# A nanobody against an NlpC/P60 domain-containing protein

The target, an NlpC/P60 domain-containing protein from Cytophagales: MNKYIVALASLTLFLASHHAFAQSKRKRKKQDISLVIQTAQSYTGTPYKYGGTGHSGIDCSSLIQNSFSQAGYAIPRTSKDQSKYGKKVGWNRLKPGDIVFFKFKEKRNKWYHSGLITSVDRDHIYFVHASSSRGVVQSDLYADYYKSRVKTFRRVIK

The starting nanobody: ELQLVESGGGLVQAGGSLTVSCAASGFTFRAFAMGWSRQAPGKERELVAMILGNGRAKYADTVEGRFTISRDNAKNTLYLQMNSLKPEDTAMYYCVATNNAITSFSAGGFDYWGQGTQVTVSG

The two are predicted to dock like this:
Amino acid sequence: MNKYIVALASLTLFLASHHAFAQSKRKRKKQDISLVIQTAQSYTGTPYKYGGTGHSGIDCSSLIQNSFSQAGYAIPRTSKDQSKYGKKVGWNRLKPGDIVFFKFKEKRNKWYHSGLITSVDRDHIYFVHASSSRGVVQSDLYADYYKSRVKTFRRVIK
Amino acid sequence: ELQLVESGGGLVQAGGSLTVSCAASGFTFRAFAMGWSRQAPGKERELVAMILGNGRAKYADTVEGRFTISRDNAKNTLYLQMNSLKPEDTAMYYCVATNNAITSFSAGGFDYWGQGTQVTVSG
């Protein structure tokens, strides 16, 4: 076999191997993001509990932490620390699996709240969160109450 | 109502193989970490294997290379294939589940437990 035929065959095998590796990484990312979202949704209806970490009551940041833990990702416990973790993302680049952070300020009190983006459409951006009044529930980010209070977005699975 | 029902336990000779199964219902199966915990008479409960919804698995050192945990998310079923069984593997085997954060490889991290299936390995 002359050297040009051998060289071409070697390049073909290298490119095929590199392509298969890239497809495997992309499939795993999609699988992990889907799992994070499904885990967050599995808490739907769970009551809110400040400092809560499970089914008898859960807070906003524990919902996020539990969801990522089920896909093998460790993230900080508190909403404040989570808001500094991962890659910052803008409104026009939101994807399912991104984390939204809110800052509430009423009178002299302020607190952080967080949710997990589950879908992004032209007309709606849905997220799941532990609402203090409704427990774990889906909400629309485009509702004035939530939209006006967005602080930042973070991406953990890049 | 969340339910975990084990089956497939029994008597097996040392060096033999056995598969135990767990049928799960009442929750979003894929969203839960699943595992097998065992308890021999007079011993503490021991997590022997766990598996995430994405298929990532971990094993206790005492069973690694001999046991294989797997899950079928379409059938809501968890499996433990046990090969090269030893008398010290004799125990009640429990299906366990959690959707909480997993911070360590331990039986205490799992908040849902089945009734168990007995595995007895004779010399």

The site is mostly helical, taking in target residues from R28 to Y43 and from Q65 to A71, with loop residues such as T53 and H55 alongside. The nanobody's CDR1 meets L35, Q38 and T39, its CDR2 lies by D32, and its CDR3 makes backbone hydrogen bonds to Y43, N66, S69 and Q70. Numbering is sequential along each chain and follows no antibody scheme.

Every structure and binding outcome here is a prediction from a modelled interface, not a measurement. Each round makes one edit to the current lead, the best design so far.

## The CDR3 backbone and the CDR1 helix contact

Round 1 makes I102Y in CDR3, which is predicted to weaken binding greatly. I102 hydrogen-bonds to target S69 through its backbone. Tyrosine could in principle do the same, but the variant cannot be placed reliably on the target, so crowding by the ring is only a guess. The starting design remains the current lead.

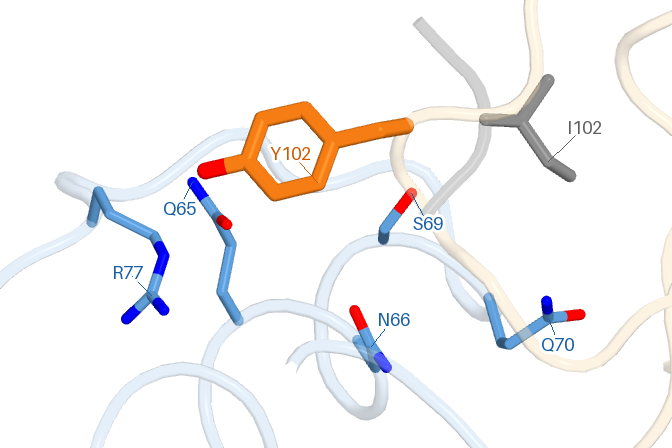
I102Y laid onto the earlier design's pose, with the old side chain gray, the new one orange and target Q65, N66, S69, Q70 and R77 blue. Only one of the repeated predictions is pictured each time, with dashes for its possible hydrogen bonds; the discussion ignores those that don't recur across predictions.

In round 2, the CDR1 edit R30I is predicted to strengthen binding and is carried forward. Arginine hydrogen-bonds to target S34, Q38 and the backbone of Q31, and lies against L35 and Q38. Isoleucine only grazes those last two. Contacts alone do not explain the gain, though arginine's bonds may not repay the cost of ordering and desolvating a long, charged side chain.

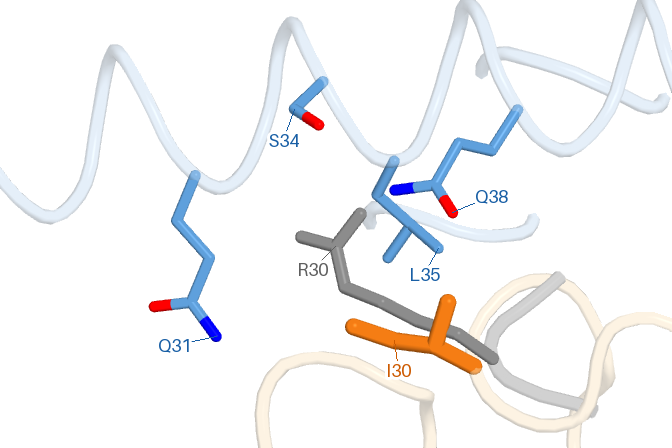
R30I beside target Q31, S34, L35 and Q38.

Round 3 tries I102T, predicted to weaken binding sharply, and isoleucine stays. The backbone bond to target S69 survives, but binder A31 leaves target Q38, Y112 leaves H55, and N100 loses its backbone bond to Y43. Binder R56 also nears the like-charged target R28. The smaller, more polar threonine may change how the whole loop sits.

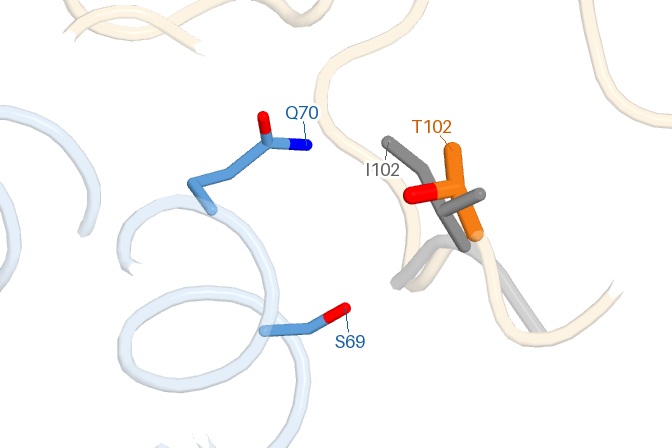
I102T with target S69 and Q70.

## CDR3 around target Y43 and H55

Y112M, in round 4, is predicted to leave binding about the same and is not kept. The tyrosine rests against target H55, whereas methionine finds no lasting partner. That ring contact therefore seems to contribute little.

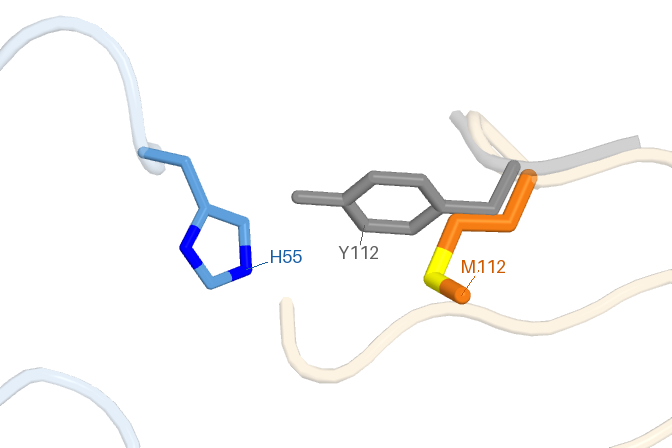
Y112M near target H55.

Round 5 brings N100D, which is predicted to weaken binding and is set aside. Asparagine bonds to target Y43 and Q70 through its backbone, and to Y43 through its side chain. Aspartate keeps these except the backbone bond to Y43, and binder A31 loses touch with target Q38. Since the two side chains are similar in shape, the added negative charge is a plausible cause.

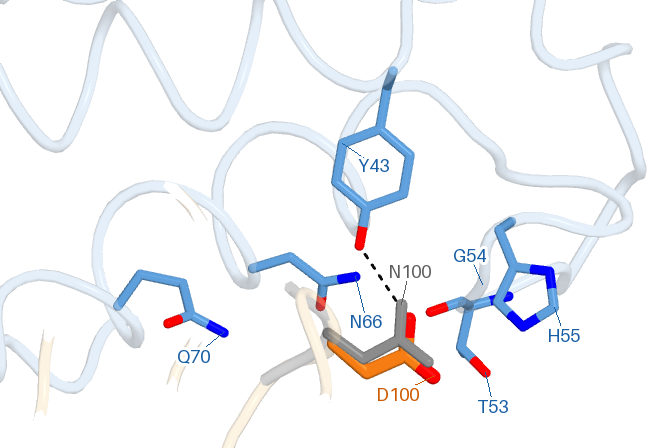
N100D among target Y43, T53, G54, H55, N66 and Q70.

With N100E in round 6, predicted binding is essentially unchanged, so asparagine stays. Glutamate keeps the backbone bond to target Q70 and trades the Y43 bonds for contact with G54. Elsewhere, binder A31 parts from target Q38, N99 loses its bond to S42, and R56 approaches R28. Negative charge is thus tolerable here, perhaps when a longer chain holds it farther from the backbone.

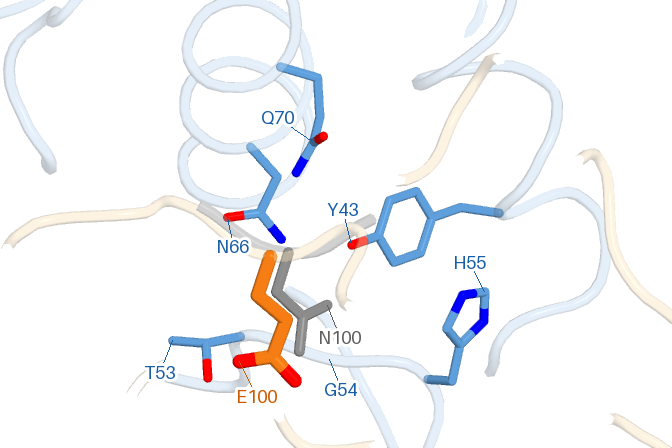
N100E among target Y43, T53, G54, H55, N66 and Q70.

## The helical surfaces at target L35, S69 and Q70

Round 7 makes I30M, predicted to weaken binding, and the current lead keeps isoleucine. Methionine settles against target L35, where isoleucine only brushes L35 and Q38, but binder N100 loses its backbone bond to target Y43. That loss, or methionine's greater flexibility, may outweigh the closer packing.

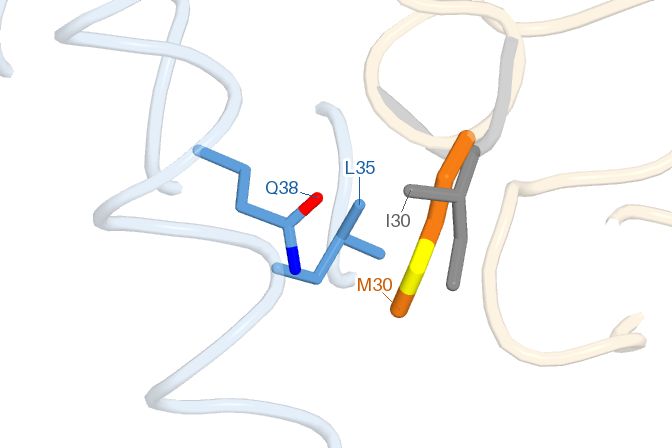
I30M beside target L35 and Q38.

In round 8, I102K is predicted to weaken binding severely and is dropped. Isoleucine's backbone bond to target S69 cannot be compared with anything, because the variant has no dependable docked arrangement. Aromatic, small polar and charged replacements all fare badly, suggesting that isoleucine's branched hydrophobic side chain helps shape the loop.

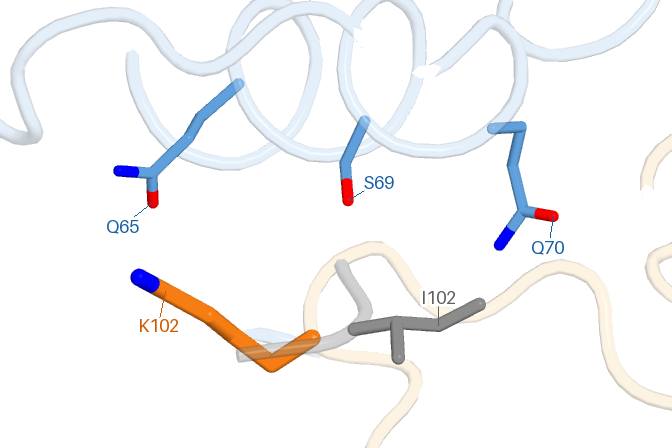
I102K with target Q65, S69 and Q70.

A33Y, the CDR1 edit of round 9, is predicted to weaken binding greatly, so alanine stays. Its backbone hydrogen-bonds to target Q70, as does the backbone of CDR3. A large ring may not fit where these loops converge, although the variant's placement is too uncertain to show this.

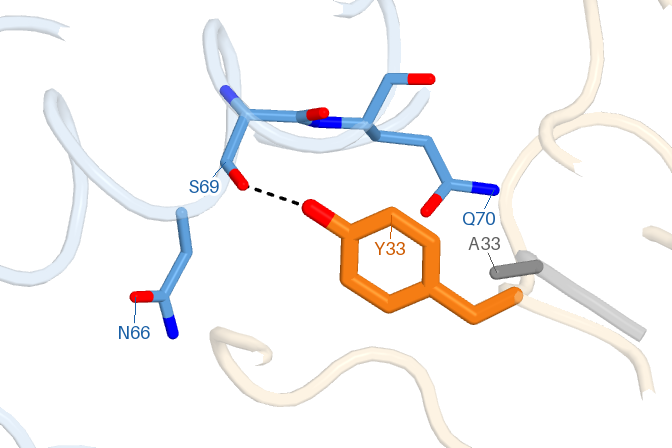
A33Y with target N66, S69 and Q70.

## CDR3 between target Y43 and N66

Round 10 makes N99S, which is predicted to strengthen binding and joins the current lead. Serine keeps the backbone bonds to target Y43 and Q70 and the side-chain bonds to Y43 and H55. It gives up asparagine's bond to S42 and its packing against Y43 and H55.

Around it, binder T28, F32 and A101 gain contact with target S42, H55 and Q65, respectively, while binder A31 leaves Q38 and N100 loses its bonds to Y43. The smaller side chain may let neighbouring residues settle onto the target while preserving the central hydrogen bonds.

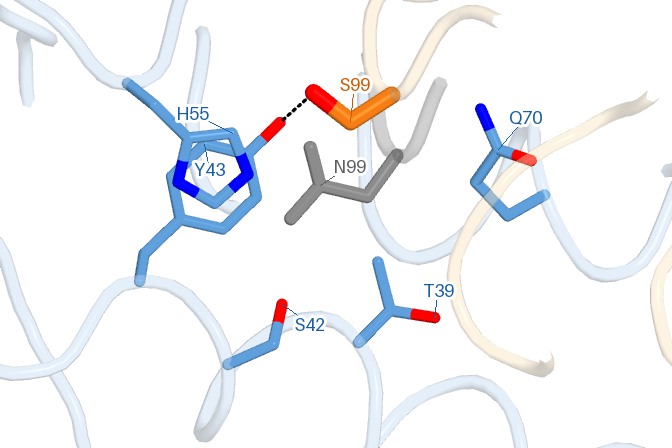
N99S among target T39, S42, Y43, H55 and Q70.

In round 11, A101Q is predicted to weaken binding and is not kept. Glutamine retains alanine's contact with target Q65 and backbone bond to N66, adds packing against N66 and S69, and brings back a bond from binder N100 to target Y43. However, binder T28 and F32 lose their new contacts. Extra bulk here may lift CDR1 away.

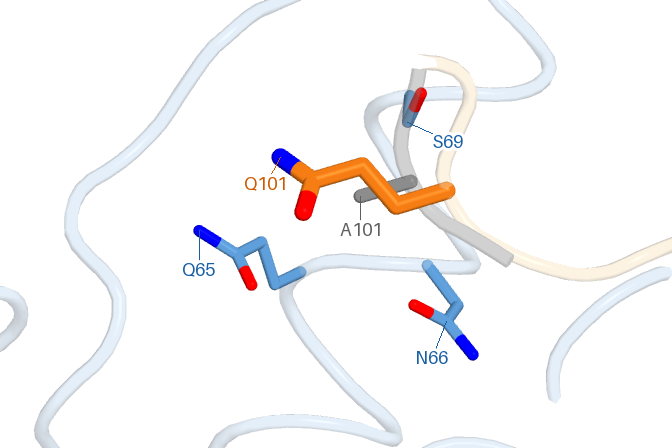
A101Q beside target Q65, N66 and S69.

N100R follows in round 12, is predicted to strengthen binding, and is carried forward. In the current lead, asparagine offers only its backbone bond to target Q70. Arginine keeps this and adds a hydrogen bond to T53 in the target loop, although binder T98 loses its backbone bond to Q70. A long hydrogen-bond donor appears to suit this position by reaching a partner that asparagine does not.

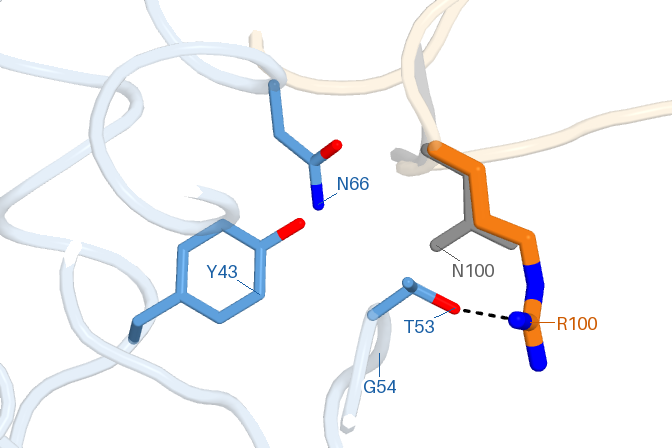
N100R with target Y43, T53, G54 and N66.

## The target helix from T39 to Y43

Round 13 tries A31S, with no appreciable change in predicted binding, and alanine stays. Both residues sit against target T39, and serine adds a hydrogen bond to it. The new bond may merely replace one that the hydroxyl would make with water.

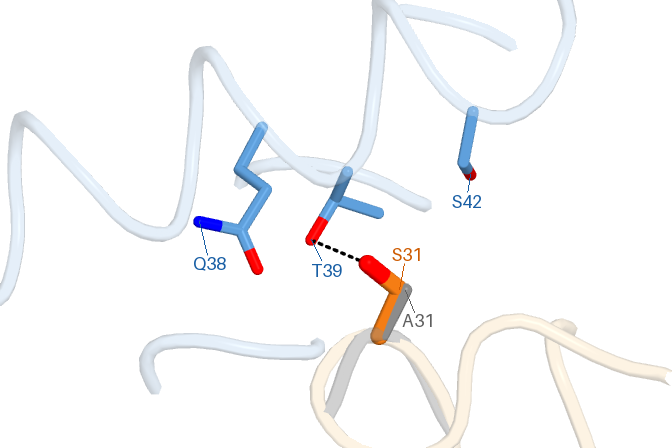
A31S beside target Q38, T39 and S42.

In round 14, S99T is predicted to weaken binding greatly and is discarded. Threonine keeps serine's bonds to target Y43 and Q70, presses against Y43, and bonds to H55, which serine no longer does in the current lead. Yet binder T28 and F32 lose their packing, and binder N54 loses its bond to the backbone of target A71. One added methyl group seems enough to disturb the wider fit.

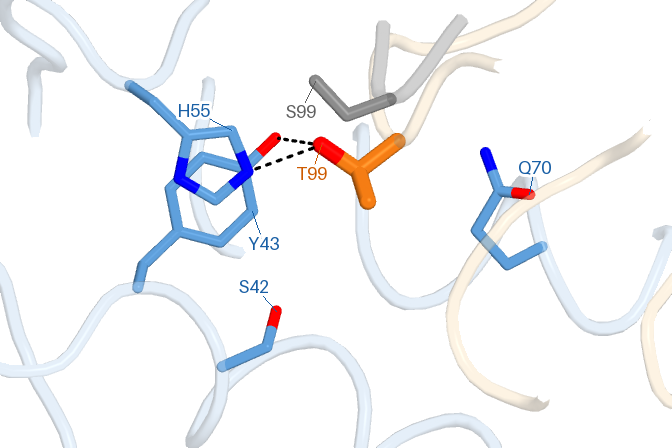
S99T among target S42, Y43, H55 and Q70.

Round 15 makes S99L, also predicted to weaken binding by a wide margin, so serine stays. Leucine keeps the backbone bonds and lies against target Y43 and H55, but lacks the hydroxyl that bonds to Y43. Binder T98 regains its bond to target Q70, while I30 leaves L35 and F32 leaves H55. As with asparagine and threonine, local packing seems to come at the expense of CDR1.

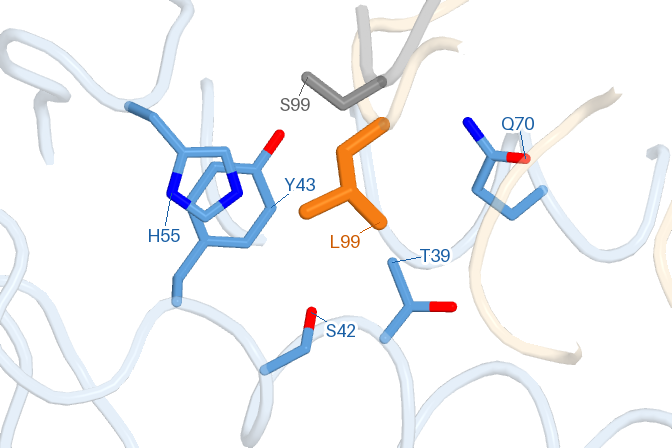
S99L among target T39, S42, Y43, H55 and Q70.

## The whole interface

The best design carries R30I, N99S and N100R. It is predicted to bind far more strongly than the starting nanobody, and its interface is modelled with confidence.

Its sequence: ELQLVESGGGLVQAGGSLTVSCAASGFTFIAFAMGWSRQAPGKERELVAMILGNGRAKYADTVEGRFTISRDNAKNTLYLQMNSLKPEDTAMYYCVATSRAITSFSAGGFDYWGQGTQVTVSG

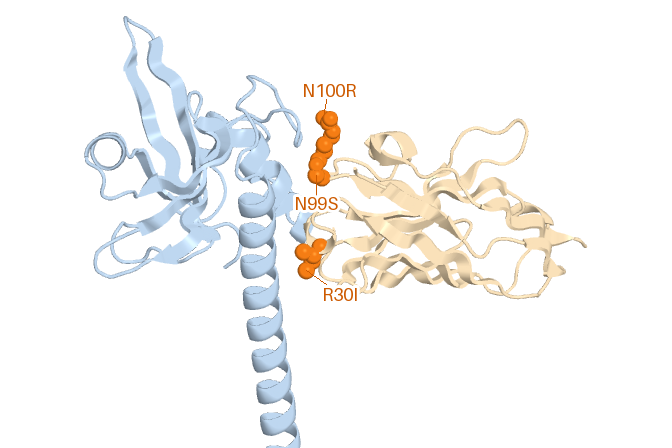
The final complex, with the target pale blue, the binder pale orange and the side chains changed by R30I, N99S and N100R as orange spheres.

The predictions favor a binder that presents its backbone to the target's polar side chains. Binder positions 33, 99 and 100 bond in this way to target Q70, with 99 also engaging Y43, 101 engaging N66 and 102 engaging S69. The preferred side chains are alanine at 33 and 101, a small polar serine at 99 and hydrophobic isoleucine at 102. Position 100 has room for length, and arginine, reaching target T53, does best among the residues tried.

Around this core, binder T28, I30, A31 and F32 rest on target S42, L35, T39 and H55, respectively, with compact isoleucine favored over longer, flexible residues at 30. Binder N54 and R56 add a hydrogen bond and a salt bridge to target D32, though no edit tests them. Serine at 31 and methionine at 112 make little predicted difference.

The predictions disfavor added bulk at 33, 99 and 101, aspartate at 100, and every replacement tried at 102. They favor side chains that let CDR1 and CDR3 sit on the target together, even when a larger residue would make more contacts of its own.